# Designing a minibinder for a putative Fe2+/Zn2+ uptake regulator

The binder covers an arginine-rich surface on a putative Fe2+/Zn2+ uptake regulation protein from Microthrixaceae. This surface combines helices bearing exposed alanine, leucine and tyrosine side chains with neighboring loops. The binder has 67 residues and meets it mainly with two helices.

Target sequence: MSRDRLDELLDDLRRRGGRVTSARRLVLAQLADDPKAHISAEELAERLQGDHPELHLATVYRTLRTLSDLGLVQHVHLGHGPAVYHLAEHHHGHVQCSECGRVFGLDHGVVDRLRNDLLIAHGFEIDDLHFALTGRCEACRSAKQDR

Starting binder: PEELDEEDDEELDKEFYAEYGEFFDELYREYKENGKGMSQAEWEEELMDIDAKMFEEYEKRFIRRKQ

Co-folded model of the target and the binder:
Amino acid sequence: MSRDRLDELLDDLRRRGGRVTSARRLVLAQLADDPKAHISAEELAERLQGDHPELHLATVYRTLRTLSDLGLVQHVHLGHGPAVYHLAEHHHGHVQCSECGRVFGLDHGVVDRLRNDLLIAHGFEIDDLHFALTGRCEACRSAKQDR
Amino acid sequence: PEELDEEDDEELDKEFYAEYGEFFDELYREYKENGKGMSQAEWEEELMDIDAKMFEEYEKRFIRRKQ
């Protein structure tokens, strides 16, 4: 993780009208450590509580909601599992494996091509795209071939 | 209305969860074990809504004390 990346996120938080607290810094630092990660609040809390055992799960939930309201974090939920959170700058679309439940962000290039194809082929202009599709990830597809 | 600085926000956060942190942790635990007939994402949202409403009322009192 780059200190420059966390500093940029904290500056962005302030520009959006938010203020830096210990909880907000810790959550953003964890997300910046793996900017492509999609993580549940419970897993995030578990990671943070290793060094901060006094941190309540509820604090993490509320922090994620605040960051989401300010547009720094987005969440996705599919089916009956937990919402997963990620930094807003990386993804407009998501896919979830129906077998293992993991959520993967789609490259903006893939989403941009879909947007373009819909416009060209069907005359349909997509606004902001926050879609989620279900299917099977490569790991689960490979495991199923052995059965 | 008077705006909070970052030290005030830090103090507010710590005060709120010192008072209500165990209450909410227990509530999340109960929902996780019981499910309440909802998906996990649904009951997470419900509990965050309750937290937000209680925090907003607490924040109003906190700001009033700072004046």
């Amino acid at each position: 993780m780059s200190r420059d990346r966390l500093d940029e996120l904290l500056d962005d938080l302030r520009r959006r009208g938010g203020r830096v607290t210990s909880a907000r810094r810790l959550v953003l630092a964890q997300l910046a450590d793996d900017p492509k990660a999609h993580i549940s609040a419970e897993e995030l809390a578990e990671r943070l509580q290793g060094d901060h055992p006094e941190l309540h799960l509820a604090t993490v939930y509320r922090t994620l909601r605040t960051l989401s309201d300010l547009g720094l974090v987005q969440h996705v939920h599919l089916g009956h599992g937990p919402a997963v959170y990620h930094l807003a700058e990386h993804h407009h679309g998501h896919v979830q494996c129906s077998e293992c439940g993991r959520v993967f962000g789609l490259d903006h290039g893939v989403v941009d091509r879909l947007r373009n194809d819909l416009l060209i082929a069907h005359g349909f202009e997509i606004d902001d795209l926050h879609f989620a599709l279900t299917g099977r990830c490569e790991a689960c597809r490979s495991a199923k071939q052995d059965r | 209305p008077e705006e909070l600085d970052e030290e005030d926000d830090e103090e507010l956060d710590k005060e709120f969860y010192a008072e209500y942190g165990e209450f909410f942790d227990e509530l999340y635990r109960e929902y996780k074990e019981n499910g309440k007939g909802m998906s996990q994402a649904e009951w997470e949202e419900e509990l965050m809504d309750i937290d937000a409403k209680m925090f907003e009322e607490y924040e109003k009192r906190f700001i009033r004390r700072k004046q």

All structures here are modeled, and every effect on binding is an estimate that no experiment has checked. Each candidate carries binder substitutions made on the incumbent, the best design so far, and is compared with it.

## Glu6Tyr and Glu22Asp

In the binder's first helix, Glu6 forms a salt bridge with target Arg14 and a hydrogen bond to the Val20 backbone, while Glu22 only grazes target His56. The pair is predicted to stabilize the complex and is carried forward. Tyr6 rests against target Thr21 and Ser22, and Asp22 has no lasting contact. The new packing may explain the gain, though neither change is isolated.

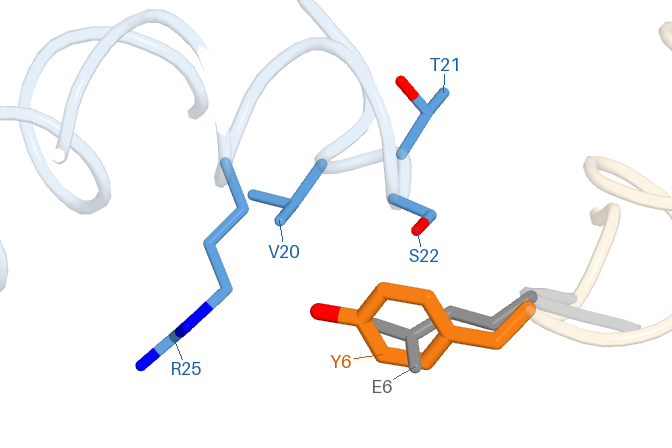
Glu6Tyr overlaid on the new pose, with the old side chain gray, the new one orange, and target Val20, Thr21 and Ser22 blue. The close-ups each come from a single predicted structure, whose polar contacts are dashed; a bond that most other predictions lack is treated as absent in the text.

## Asp13Gln and Met48Asp

Binder Asp13 bonds with target Thr59 and Arg62, and Met48, in the second helix, lies against target Tyr61 and Arg65. Strong destabilization is predicted, with no reliable pose. Losing a salt bridge and placing charge at a packing site could both contribute.

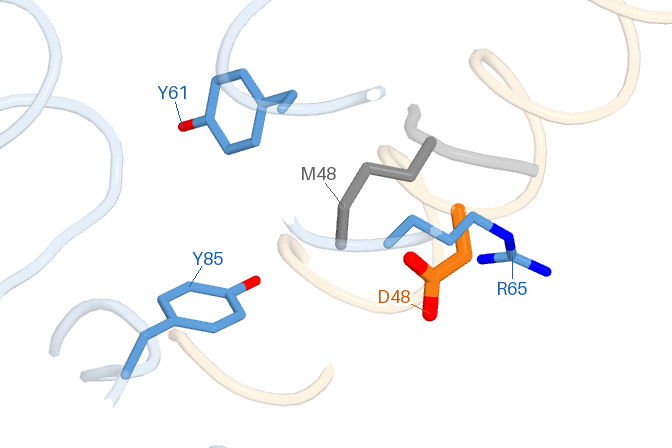
Met48Asp superimposed on the earlier pose, beside target Tyr61, Arg65 and Tyr85.

## Tyr17Phe, Lys32Glu and Met48Leu

Binder Tyr17 touches target His56, Lys32 pairs with target Glu42, and Met48 meets target Tyr61 and Arg65. These substitutions are predicted to destabilize the complex greatly, leaving the binder's placement uncertain. Two are conservative, but Glu32 would plausibly repel the target's glutamate.

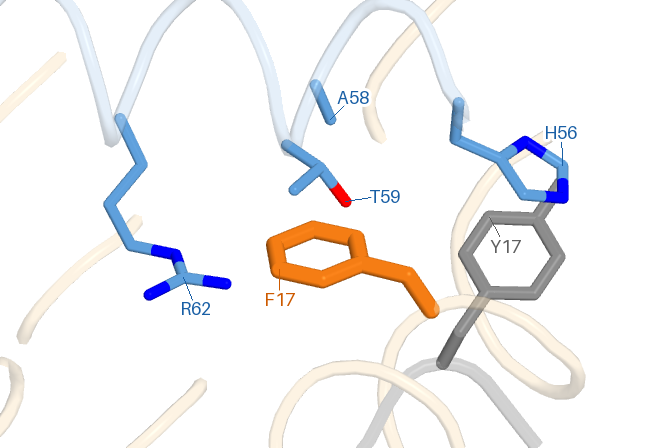
Tyr17Phe near target His56, Ala58, Thr59 and Arg62.

## Asp9Thr, Glu10Leu and Met48Glu

Binder Asp9 pairs with target Arg19, Glu10 brushes target Ser22, and Met48 covers target Tyr61 and Arg65. The modeled complex is far less stable and has no dependable pose. Removing two acids from a basic neighborhood may hurt, as may charging position 48.

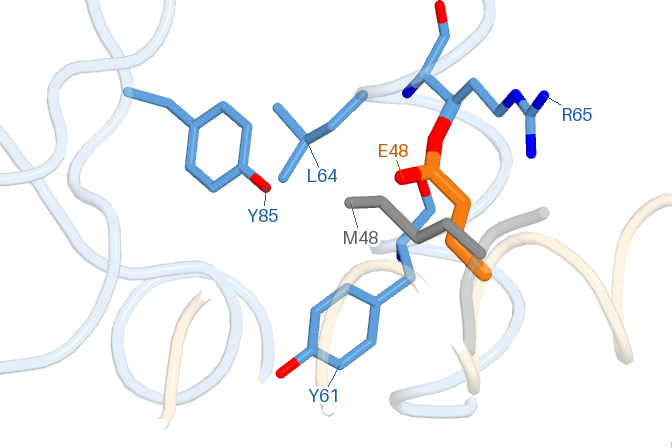
Met48Glu with target Tyr61, Leu64 and Arg65.

## Asp13Trp, Phe16Glu and Gln40Trp

Binder Asp13 and Phe16 both contact target Arg62, while Gln40 reaches target Glu42 and the His80 to Pro82 loop. The set is predicted to destabilize the complex severely. Without a trustworthy pose, tryptophan crowding and a lost salt bridge remain guesses.

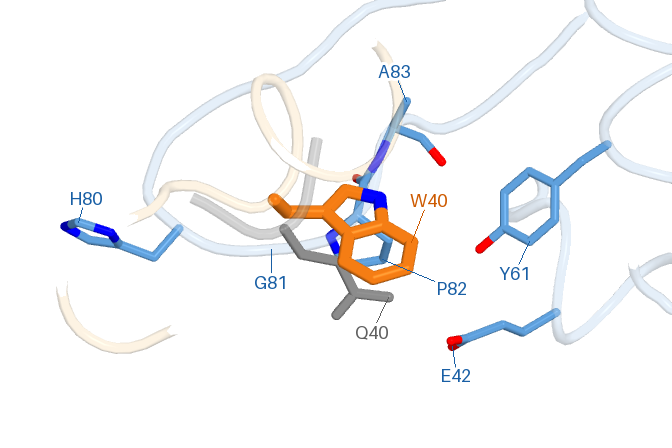
Gln40Trp placed on the earlier pose, near target Glu42 and His80 to Ala83.

## Glu10Asp, Tyr17Asp and Asp51Glu

Binder Glu10 scarcely reaches target Ser22, Tyr17 leans on target His56, and Asp51 pairs with target Arg62. Predicted to stabilize the complex, this candidate becomes the incumbent.

Asp10 hydrogen-bonds to the side chain and backbone of target Ser22. Asp17 gains a hydrogen bond to target Thr59 and a salt bridge with Arg62. Glu51 keeps its salt bridge and adds packing against target Ala58 and Arg62. Together they suggest that an acid's reach matters alongside its charge.

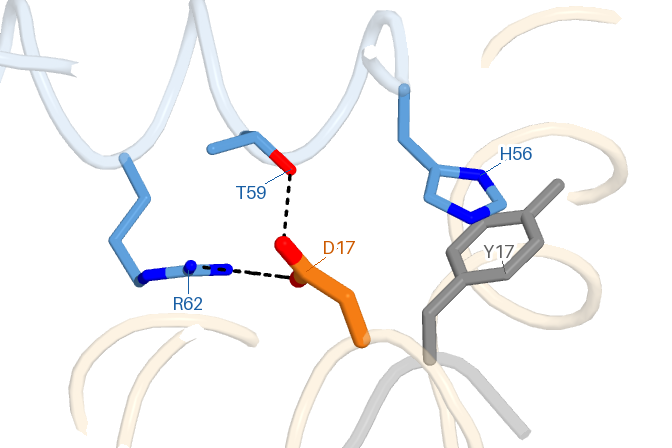
Tyr17Asp among target His56, Thr59 and Arg62.

## Tyr6Asp, Asp13Glu and Ala41Ser

Binder Tyr6 contacts target Arg14 and Val20, Asp13 pairs with target Arg62, and Ala41 touches target His77. Predicted stability is essentially unchanged, so the incumbent stays. Asp6 bonds with target Arg14 and the Val20 backbone, Glu13 switches to target Thr21 and Arg24, and Ser41 keeps the alanine's contact. Gains and losses may cancel.

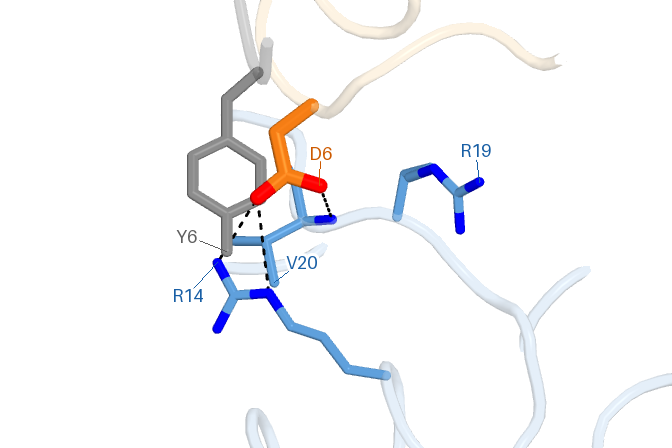
Tyr6Asp beside target Arg14, Arg19 and Val20.

## Asp17Gly, Gln40Gly and Phe55Gln

Binder Asp17 and Phe55 both engage target Arg62, and Gln40 lies along target Gly81 and Pro82. The prediction is a large destabilization without a credible pose. The glycines remove side-chain contacts and probably loosen both helices.

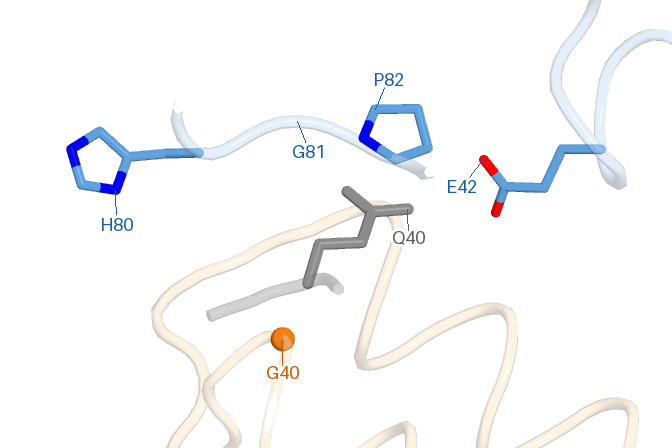
Gln40Gly overlaid on the earlier pose, by target His80, Gly81 and Pro82.

## Phe16Leu, Tyr28Ala and Glu51Arg

Binder Phe16 and Glu51 contact target Arg62, while Tyr28 rests on target Ala58 and Tyr61. This combination is predicted to destabilize the complex sharply, and its geometry is unresolved. Likely costs include lost aromatic packing and repulsion between Arg51 and the target's arginine.

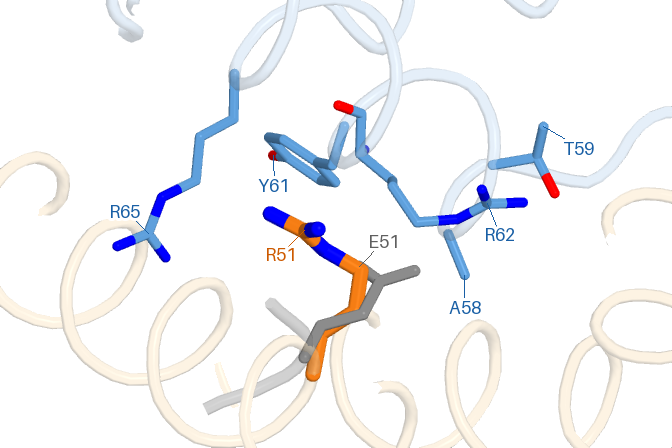
Glu51Arg near target Ala58, Arg62 and Arg65.

## Asp22Ile, Tyr28Val and Phe55Asp

Binder Asp22 skims target His56, Tyr28 meets target Ala58 and Tyr61, and Phe55 lies against target Arg62. A much less stable complex is predicted, with no settled pose. An extra acid apparently cannot make up for losing two rings.

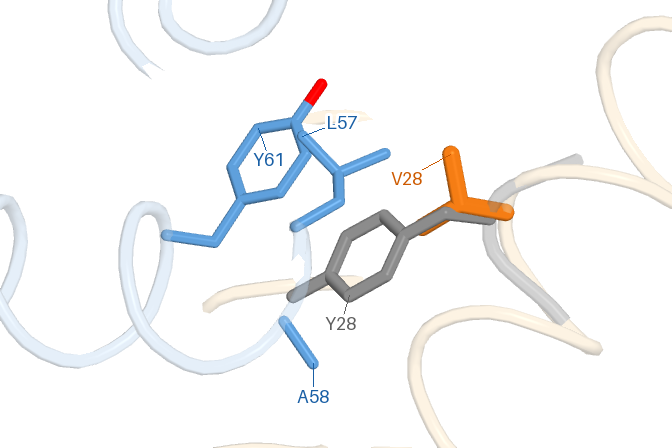
Tyr28Val superimposed on the earlier pose, with target Leu57, Ala58 and Tyr61.

## Gly21Thr, Lys32His and Phe55Gln

Binder Gly21 lightly touches target His56 and Ala58, Lys32 pairs with target Glu42, and Phe55 contacts target Arg62. The changes are predicted to destabilize the complex strongly. In a shifted pose, Thr21 packs against the glycine's neighbors, but His32 and Gln55 lack steady partners. Those losses, or added bulk at position 21, may be responsible.

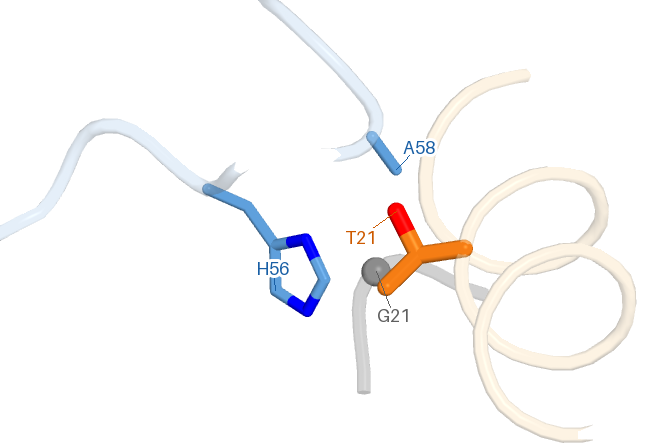
Gly21Thr next to target His56 and Ala58.

## Tyr6Asp, Asp9Glu and Asp13Glu

Binder Tyr6 contacts target Arg14 and Val20, Asp9 pairs with target Arg19, and Asp13 with target Arg62. This trio is predicted to stabilize the complex and is kept.

Asp6 bridges target Arg14 and Arg19 and hydrogen-bonds to the Val20 backbone. Glu9 and Glu13 both pair with target Arg24, and Glu13 also hydrogen-bonds to target Thr21. The earlier neutral candidate had Ala41Ser instead of Asp9Glu, so the longer acid at position 9 plausibly helps, although retaining Ala41 could also matter.

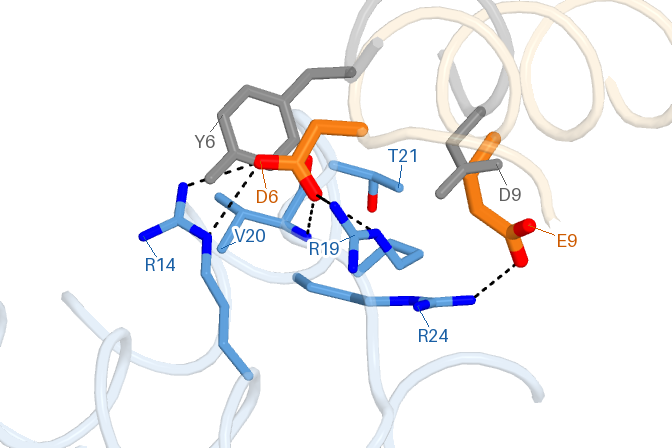
Tyr6Asp and Asp9Glu with target Arg14, Arg19 and Arg24.

## Tyr28Val, Gln40Ser and Glu45Asp

Binder Tyr28 covers target Ala58 and Tyr61, Gln40 touches target Gly81 and Pro82, and Glu45 pairs with target Arg65. Destabilization is predicted. Ser40 adds a backbone hydrogen bond with target His80, but Val28 reaches only target Leu57 and Asp45 loses the salt bridge. These last two side chains seem too short.

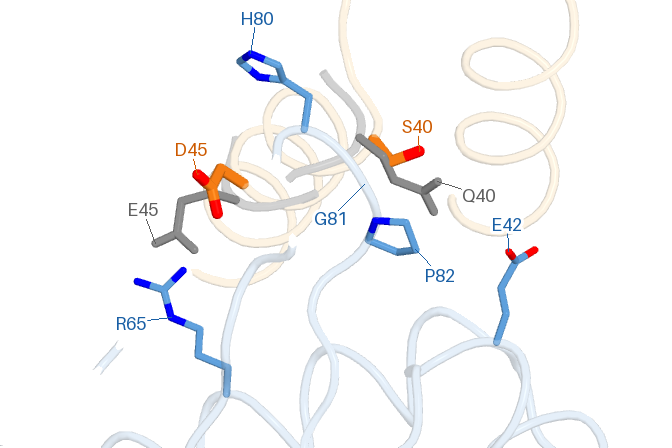
Gln40Ser and Glu45Asp near target Arg65 and His80 to Pro82.

## Leu4Arg, Glu9Arg and Glu44Phe

Leu4, in the binder's opening loop, grazes target Arg19, and Glu9 pairs with target Arg24. Binder Glu44 hydrogen-bonds to target Tyr61 and the Ala83 backbone. The substitutions are predicted to destabilize the complex. Arg4 finds no steady partner, Arg9 sits near target Arg24, and Phe44 merely packs against target Tyr61. Repulsion and lost hydrogen bonds are likely causes.

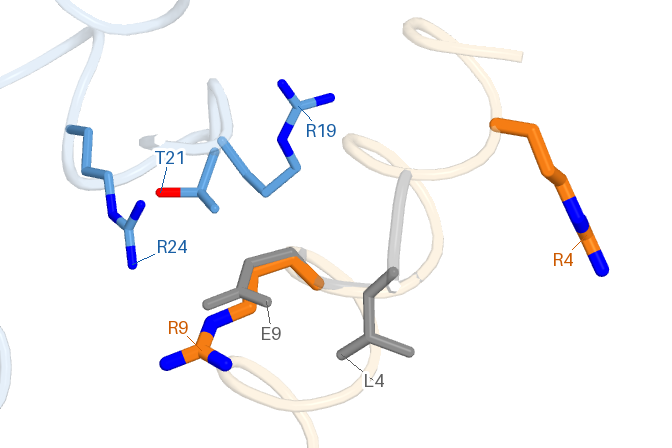
Glu9Arg and Leu4Arg beside target Arg19, Thr21 and Arg24.

## Glu44Met and Phe55Met

Binder Glu44 links target Tyr61 and Ala83, while Phe55 rests on target Arg62. Here the predicted destabilization is large. The methionines still touch target Tyr61 and Arg62, respectively, so their packing appears a poor replacement for a carboxylate's hydrogen bonds and a flat ring.

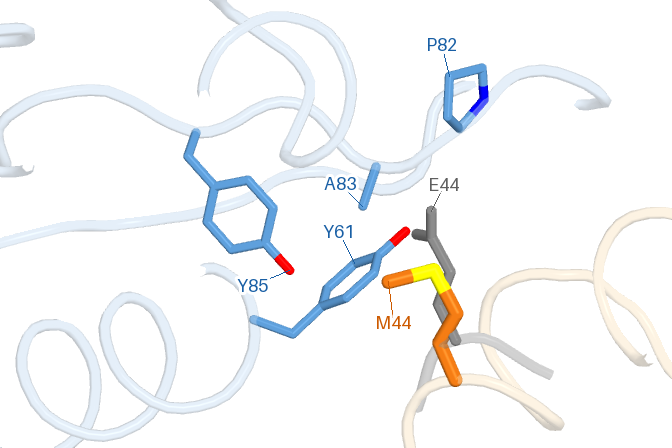
Glu44Met with target Tyr61, Pro82 and Ala83.

## Gln40Trp and Glu44Tyr

Binder Gln40 lies against target Gly81 and Pro82, and Glu44 bonds with target Tyr61 and Ala83. The pair is predicted to destabilize the complex. Trp40 spreads onto target His77 and Ala83, but Tyr44 keeps only packing against target Tyr61. Lost hydrogen bonds may again outweigh added surface.

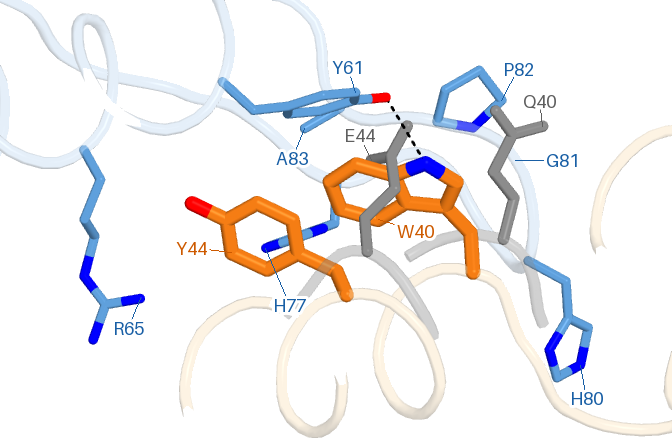
Gln40Trp and Glu44Tyr near target Tyr61, His77 and His80 to Ala83.

## Glu9Tyr, Asp10Glu and Asp17Tyr

Binder Glu9 pairs with target Arg24, Asp10 bonds with target Ser22, and Asp17 with target Thr59 and Arg62. The modeled complex is less stable. Tyr9 hydrogen-bonds to target Arg24 and Arg62, Glu10 retains the aspartate's bonds, and Tyr17 rests on target Ala58 and Thr59. Salt bridges lost at both tyrosine positions, and between binder Asp6 and target Arg14, probably contribute.

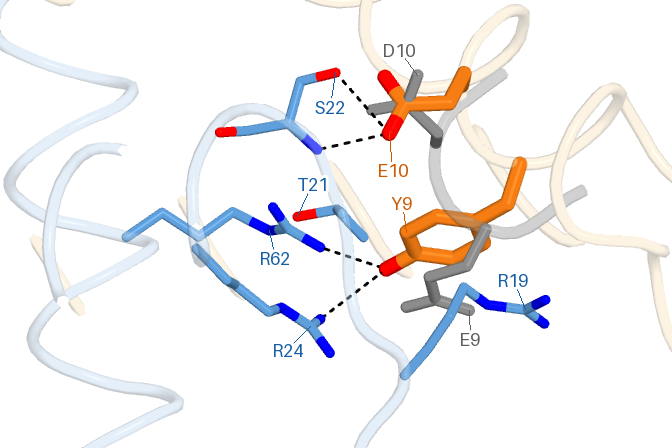
Glu9Tyr and Asp10Glu among target Thr21, Ser22, Arg24 and Arg62.

## What this target wants

The best design carries Glu6Asp, Asp9Glu, Glu10Asp, Asp13Glu, Tyr17Asp, Glu22Asp and Asp51Glu. Its interface is confidently modeled, and its complex is predicted to be far more stable than the starting one.

Final binder: PEELDDEDEDELEKEFDAEYGDFFDELYREYKENGKGMSQAEWEEELMDIEAKMFEEYEKRFIRRKQ

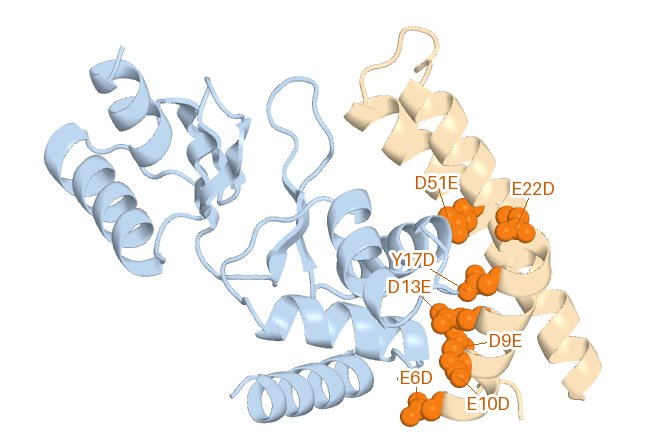
The final complex, with the target pale blue, the binder pale orange, and side chains that differ from the start as orange spheres.

The predictions favor acids of suitable length along the binder's first helix. Aspartates at 6, 10 and 17 meet target Arg14 and Arg19, Ser22, and Arg62, respectively, while glutamates at 9 and 13 reach target Arg24. On the second helix, they favor Glu44 for hydrogen bonds to target Tyr61 and Ala83, Glu45 for target Arg65, and Glu51 for target Arg62.

They also favor keeping aromatic rings at binder positions 28 and 55, methionine at 48, and lysine at 32 opposite target Glu42. Binder Asp25 and Asp49 make polar contacts too, but are never varied. Because substitutions always come in groups, each preference is an inference. On that basis, the predictions argue against positive charges beside the target's arginines, acids at packing positions, new glycines within helices, and trading hydrogen bonds for bulk.